Interviewer: The target is a DUF7344 domain-containing protein from Halobacteriales, possibly just one domain of it. Its sequence is: MSQDQNRGSVSPPNVSEKDVLPIDSESESLDAILRALSDHRRRCICHYLAQSDEAMTVDELAELLAASMTAKTRAVLTSAEIEKTRAELLQMHLPKLTEVGIVAHDADEGVVRLADSPGVEECLRAATSVDLQ

The starting design, a 79-residue minibinder, is: MSEEEEEYIEREIRALLRFLRALKKIMQEDPDEDEPERRSARQFLRRILKRLLKLMSSNPRFKDSPFYREARDIYEILQ

Computed backbone of the complex, before any changes:
């Protein structure tokens, strides 16, 4: 099996920096994104948003995150636990994720979605590979 | 390893390599800070580097590359 793949997969060894690494204008964006994703709570938020094809409400995100952080099912969360998490989302996490371009938050409708950008998808794929392993 | 698995692994390597310069910059900042959140963030970044090194070491296109040596050097700073 591996011998057949090796014969079909042999490539030249010249992997260029330009072909793999970001250009300078992308580097600052990737720095900010990586710093934002270094917080596990924000990674959980992005994970939930990535599982949905639609925008999620802040209230729904707060329930999911609160359940994750307390190791409880959603059915046994108290209103106080949910409200604490909702406050954290609104005051800390969503502002940071919006600032770096990972999410879009519509405060009037109270909904959040992932940014529709290949750079965001790539960053989240990288973060997920580390968290699952 | 199948062609599909090899292509998937290469995409993961390329995705992680895009963070290499950001990782270097962050890892060279304030190494003495002992805040729990900062320690947790550095542990996550260390896991990214470890994953990247593991993937590159098993891939013929990357295992002898300057990217592998650069990632290894950054990872050793964390030791």
């Amino acid at each position: 099996m591996s011998q057949d793949q090796n014969r079909g997969s042999v490539s030249p060894p010249n992997v260029s920096e330009k072909d793999v690494l970001p250009i300078d204008s992308e580097s600052e964006s990737l720095d900010a994104i990586l710093r934002a994703l270094s917080d596990h709570r924000r990674r959980c938020i992005c994970h939930y948003l990535a599982q949905s094809d639609e925008a999620m409400t802040v209230d729904e995100l707060a329930e999911l995150l609160a359940a994750s952080m307390t190791a409880k099912t959603r059915a046994v969360l108290t209103s106080a636990e949910i409200e604490k998490t909702r406050a954290e989302l609104l005051q800390m996490h969503l502002p940071k994720l919006t600032e770096v371009g990972i999410v879009a938050h519509d405060a009037d409708e109270g909904v959040v979605r992932l940014a529709d950008s290949p750079g965001v998808e790539e960053c989240l794929r990288a973060a997920t590979s580390v968290d699952l392993q | 390893m199948s062609e599909e698995e090899e292509e998937y692994i290469e995409r993961e390597i390329r995705a992680l390599l895009r963070f290499l310069r950001a990782l270097k910059k962050i890892m060279q900042e304030d190494p003495d800070e002992d805040e729990p959140e900062r320690r947790s963030a550095r542990q996550f970044l260390r896991r990214i580097l470890k994953r990247l090194l593991k993937l590159m070491s098993s891939n013929p296109r990357f295992k002898d590359s300057p990217f592998y040596r650069e990632a290894r050097d950054i990872y050793e700073i964390l030791q």

Where is the site?

Designer: Mainly on the target's helices, around Leu30 to Arg43 and Glu122 to Asp131, where nonpolar side chains lie among charged ones. Every structure and binding effect here is inferred by computation, not observed.

Interviewer: Each round changes the parent sequence, the best binder so far. What comes of proline in place of Ser2?

Designer: Predicted binding is unchanged. Neither residue keeps steady contact with the target from this loop, so the parent stays.

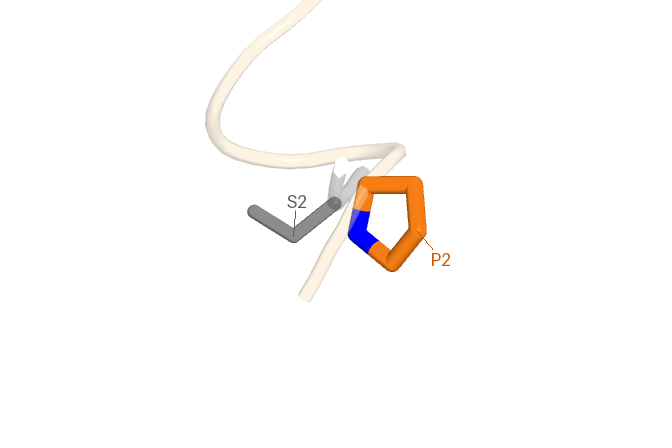
Proline in place of Ser2, with no target residue near enough to draw; close-ups show old side chains gray, new ones orange and target residues blue. Only one of the repeated predictions is pictured each time, with dashes for its possible hydrogen bonds; the description keeps to bonds found in a majority of the models.

Interviewer: And histidine in place of Ala22, with aspartate in place of Glu29?

Designer: That variant is predicted to bind more weakly. In the first helix, Ala22 rests against the target's Asp31; histidine hydrogen-bonds to it and reaches Leu30 and Leu34. But the shorter aspartate loses Glu29's salt bridge to the target's Arg35. Either change could be responsible, and neither is kept.

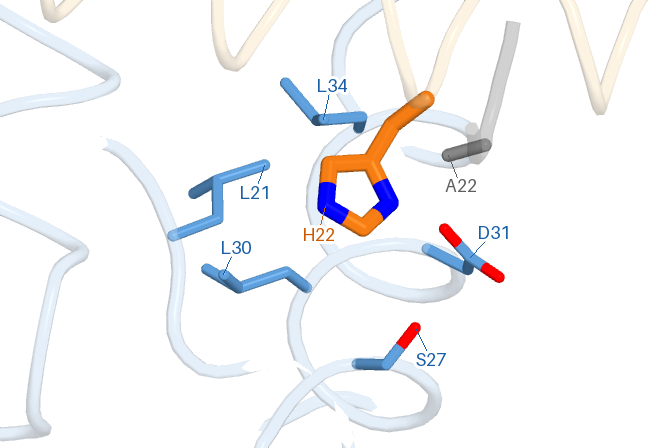
Histidine in place of Ala22, with target residues Leu30, Asp31 and Leu34.

Interviewer: What about lysine in place of Ile26 and tyrosine in place of Phe67?

Designer: Predicted binding is sharply reduced, and the binder cannot be placed reliably. In the parent, Ile26 lies against the target's Leu34 and Arg35, and Phe67 against its Val15, Glu17, Val20 and Leu21. A positive lysine beside Arg35 may be unfavorable, but the changes are not separated.

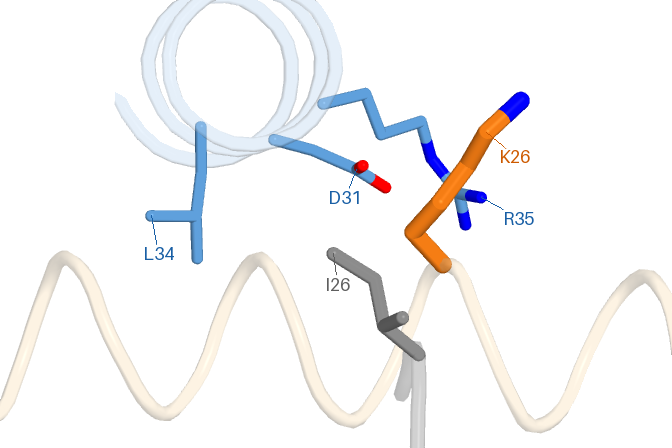
Lysine in place of Ile26, overlaid on the parent's pose with target residues Asp31, Leu34 and Arg35.

Interviewer: Suppose the only change is glutamate in place of Phe67.

Designer: The modelled interaction is about as strong as before, so the parent stands. This third-helix position loses its contacts, but the binder shifts, bringing its Phe19 against the target's Leu37 and Ala127. That may compensate.

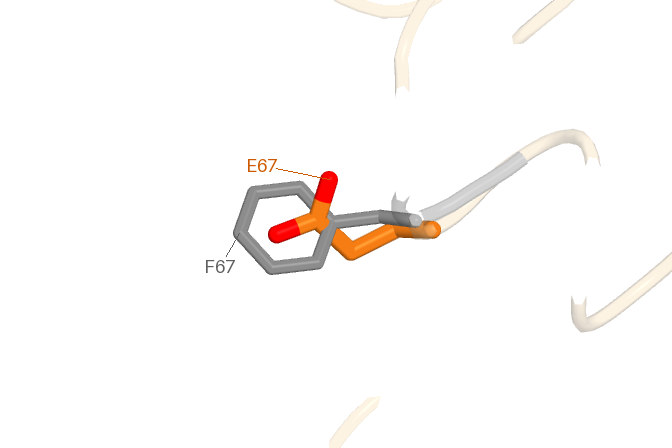
Glutamate in place of Phe67, with no target residue close enough to show.

Interviewer: How does histidine in place of Arg51 fare?

Designer: It is expected to be a weaker binder. Histidine keeps this second-helix contact with the target's Val130 and adds a hydrogen bond to Gln133, while the binder's Arg14 leaves the target's Val20. The contacts offer no clear explanation. Arg51 stays.

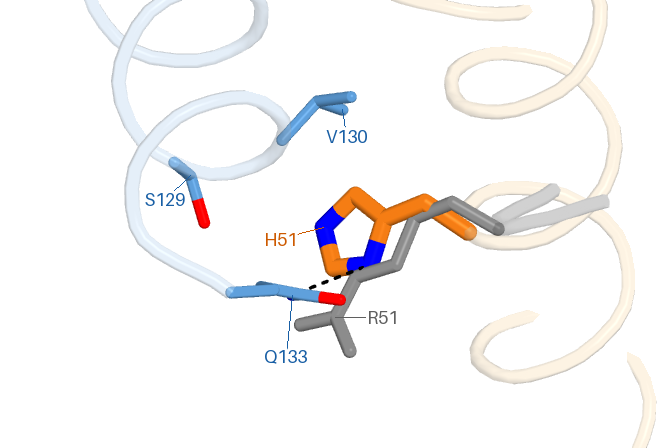
Histidine in place of Arg51, with target residues Ser129, Val130 and Gln133.

Interviewer: And proline in place of Phe62?

Designer: The modelled interaction gets weaker. From a loop, Phe62 leans on the target's Val15, whereas proline makes no lasting contact and the binder moves. Losing the ring or constraining the backbone could explain it. The change is dropped.

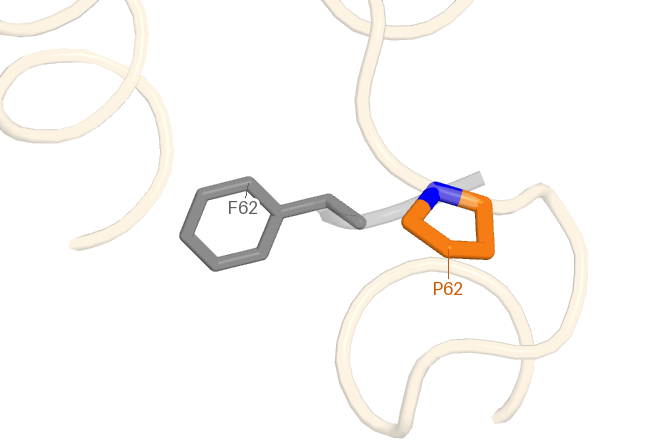
Proline in place of Phe62, with no target residue within drawing range.

Interviewer: What follows from isoleucine in place of both Leu16 and Ala41?

Designer: Predicted binding is reduced, so both are set aside. Leu16 sits against the target's Ala126, which isoleucine only grazes. Ile41 makes fuller contact with the target's Ser38 than alanine does, but the binder shifts and its Glu12 loses a hydrogen bond to the target's Ser129. Isoleucine, branched near the backbone, may fit position 16 poorly.

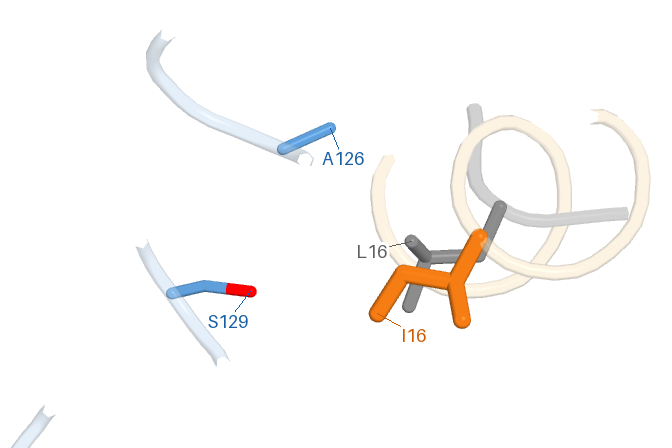
Isoleucine in place of Leu16, with target residues Ala126 and Ser129.

Interviewer: What does phenylalanine in place of Arg18 do?

Designer: It is predicted to bind more weakly. Arg18 forms a salt bridge with the target's Glu122. The ring instead meets the target's Val20, Ile23 and Leu30 in a shifted pose, which apparently fails to repay the lost charge pair. Arginine remains.

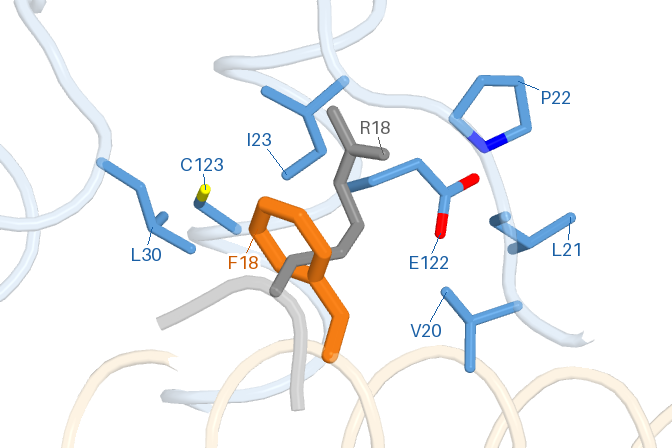
Phenylalanine in place of Arg18, with target residues including Val20, Ile23, Leu30 and Glu122.

Interviewer: Take phenylalanine in place of Leu16, together with lysine in place of Glu37.

Designer: The pair is expected to make a far weaker binder, with no dependable pose. Lysine would turn Glu37's attraction to the target's Arg41 into repulsion, and phenylalanine might crowd its Ala126. Either is plausible, and both are discarded.

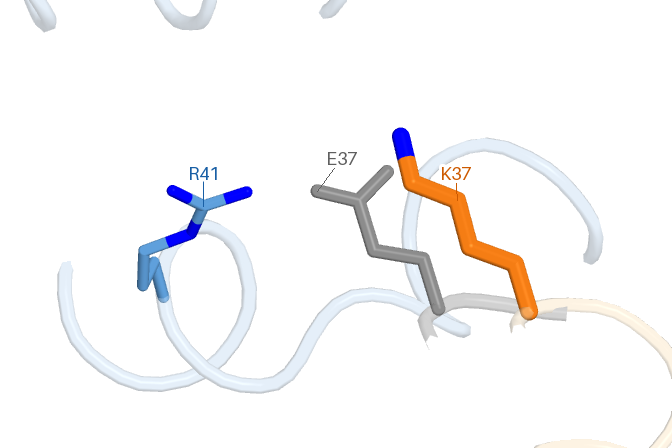
Lysine in place of Glu37, overlaid on the parent's pose with the target's Arg41.

Interviewer: How about asparagine in place of Glu6 and glutamate in place of Phe44?

Designer: The modelled interaction gets much weaker, and the binder's position becomes uncertain. Glu6 only brushes the target's Ser9, while Phe44, in the second helix, nestles among its Ser38, Arg43, Ala127 and Val130. Trading that ring for a charge is the likelier cause, though this round cannot isolate it.

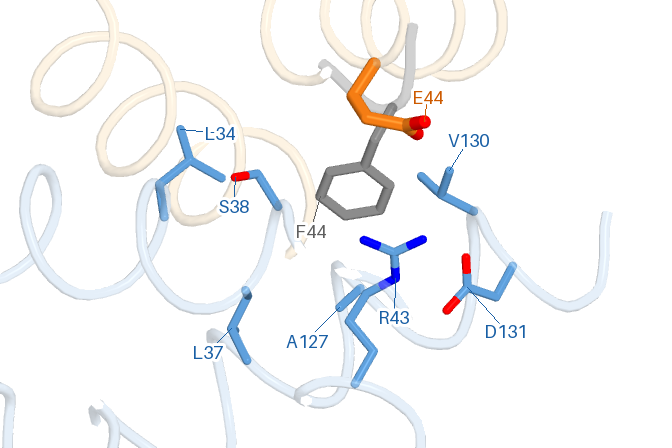
Glutamate in place of Phe44, overlaid on the parent's pose with target residues including Ser38, Arg43, Ala127 and Val130.

Interviewer: And asparagine in place of Lys25?

Designer: Predicted binding is essentially unchanged. Lysine's salt bridge to the target's Asp31 disappears, suggesting that this pairing contributes little. The parent is retained.

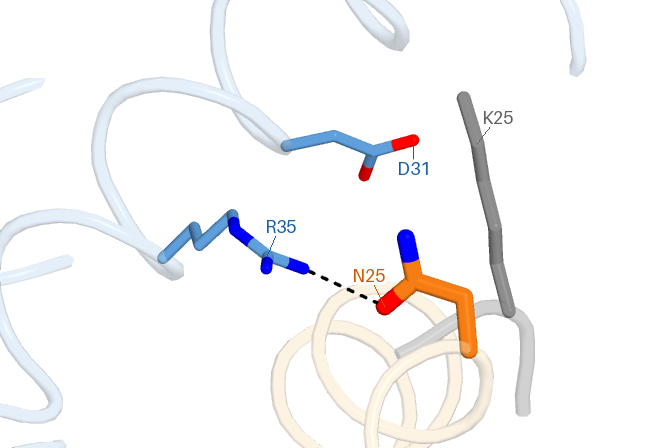
Asparagine in place of Lys25, with target residues Asp31 and Arg35.

Interviewer: What happens with tyrosine in place of Phe44?

Designer: This one is predicted to bind more tightly and becomes the parent sequence. The ring still lies against the target's Arg43 and Val130, and now hydrogen-bonds to Asp131 and the backbone of Ala127. Adding a hydroxyl while keeping the aromatic ring seems to suit this partly polar pocket.

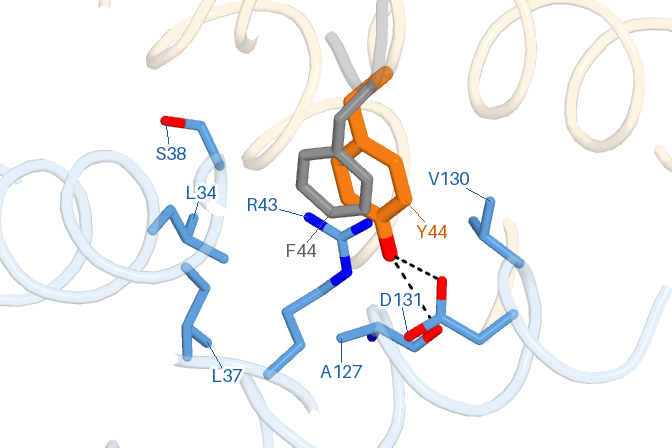
Tyrosine in place of Phe44, with target residues including Arg43, Ala127, Val130 and Asp131.

Interviewer: On that parent, what about phenylalanine in place of Ala22?

Designer: Predicted binding is greatly reduced, so alanine stays. The ring touches the target's Asp31 and Leu34, as alanine does, and also Arg35, which the binder's Ile26 no longer contacts. A rigid, uncharged ring may sit badly between those charges, though the contacts hardly explain so large a drop.

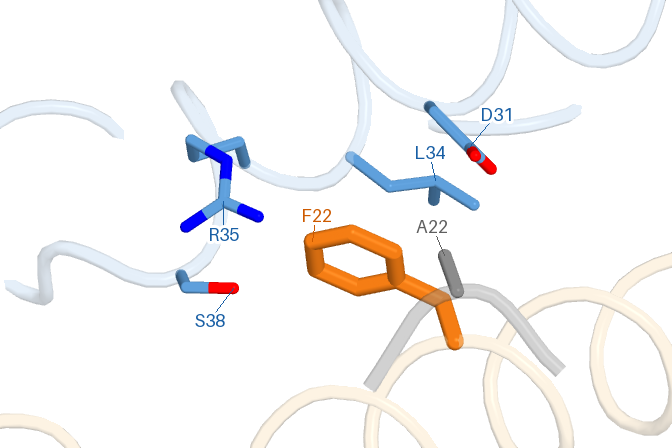
Phenylalanine in place of Ala22, with target residues Asp31, Leu34 and Arg35.

Interviewer: And tryptophan in place of Tyr44?

Designer: It is expected to bind about equally well. The larger ring reaches the target's Leu34, Leu37 and Ser38 and keeps the hydrogen bond to Ala127's backbone, but loses the one to Asp131. That looks like an even trade, and tyrosine remains.

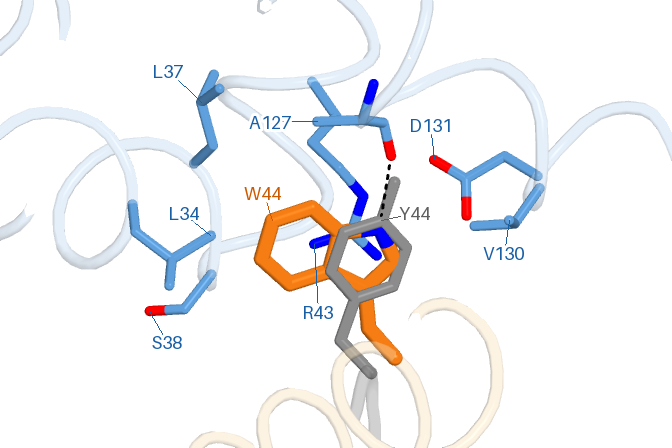
Tryptophan in place of Tyr44, with target residues including Leu34, Leu37, Ser38 and Ala127.

Interviewer: What of serine in place of Asp32, with isoleucine in place of Ala41?

Designer: Predicted binding is improved, and both enter the parent sequence. Loop position 32 has no stable target contact either way. Ile41 settles against the target's Ser38, and the binder's Arg47 gains a hydrogen bond to the backbone of the target's Val130, although Tyr44 loses its own to Ala127. Better filling may help, but Ile41 also appears in the earlier pair predicted to be weaker, so it cannot take sole credit.

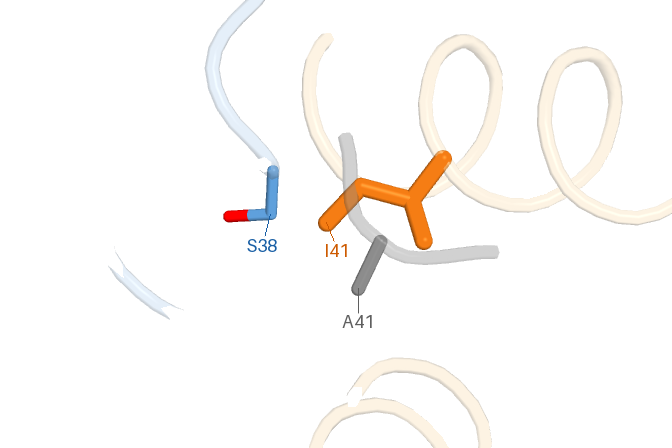
Isoleucine in place of Ala41, with the target's Ser38.

Interviewer: How does phenylalanine in place of Arg61 turn out?

Designer: The modelled interaction gets weaker, and arginine is kept. From its loop, Arg61 touches the target's Val15; phenylalanine finds no steady partner. The binder shifts and its Phe62 also leaves Val15, which may contribute.

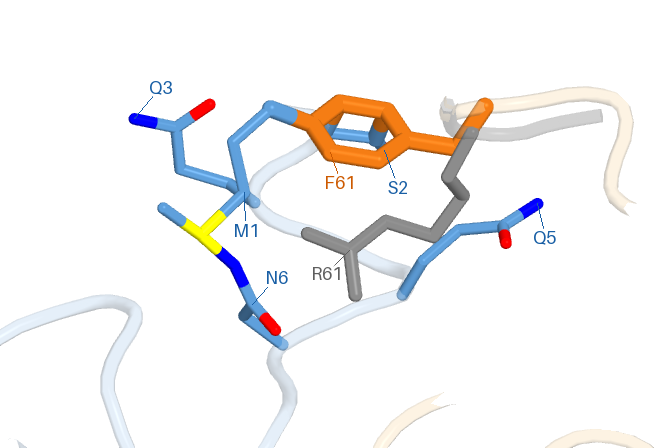
Phenylalanine in place of Arg61, with target residues Met1, Ser2, Gln3, Gln5 and Asn6.

Interviewer: And arginine in place of Ala22?

Designer: It is expected to be a stronger binder and is carried forward. Alanine makes only glancing contact in this parent. Arginine lies along the target's Leu30 and Leu34 and forms a salt bridge with Asp31, while a shift brings the binder's Phe19 against the target's Leu30, Glu122 and Cys123. Unlike the rings tried here, it offers a flexible stem and a full positive charge, which probably suits leucines beside an aspartate.

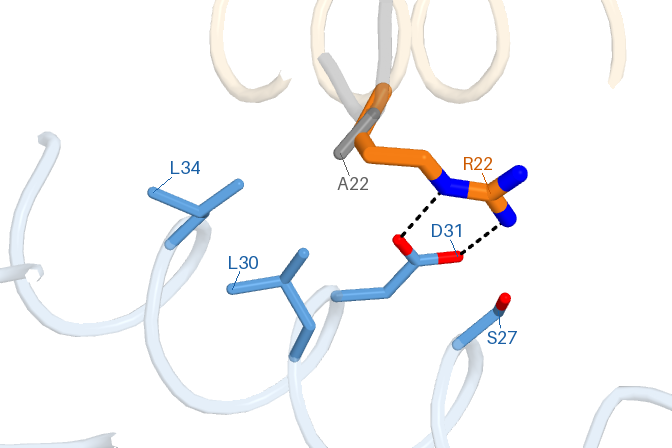
Arginine in place of Ala22, with target residues Leu30, Asp31 and Leu34.

Interviewer: Which design is best overall?

Designer: That one, combining Arg22, Ser32, Ile41 and Tyr44. It is predicted to bind far more tightly than the start, with a confidently modelled interface. Its sequence is: MSEEEEEYIEREIRALLRFLRRLKKIMQEDPSEDEPERRSIRQYLRRILKRLLKLMSSNPRFKDSPFYREARDIYEILQ

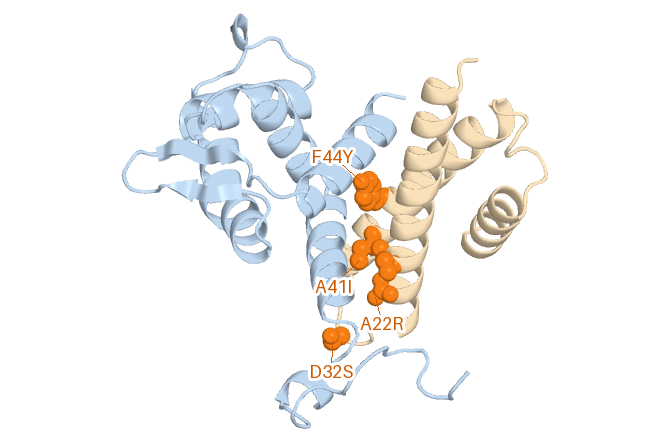
The final complex, with the target pale blue, the binder pale orange and side chains differing from the start as orange spheres.

Interviewer: So what does this target want from a binder?

Designer: The predictions favor a nonpolar center with matched charges around it. The binder's Phe19 and Leu23 cover the target's Leu34, with Ile26 and Ile41 packing nearby. Position 44 favors an aromatic ring that can donate a hydrogen bond, tyrosine or tryptophan, although in the final pose Tyr44 mainly rests against the target's Leu37, Ser38 and Arg43.

Arginines at binder positions 18, 22 and 47 pair with the target's Glu122, Asp31 and Asp131, while the binder's Asp30, Glu33 and Glu37 face the target's Arg35. The binder's Glu12 and Arg51 hydrogen-bond to the target's Ser129.

The predictions argue against phenylalanine at binder positions 18, 22 or 61, histidine at 51 and proline at 62. Lysine at 26 or 37, glutamate at 44 and replacements for Leu16 are also suspect, though each is seen only alongside another change.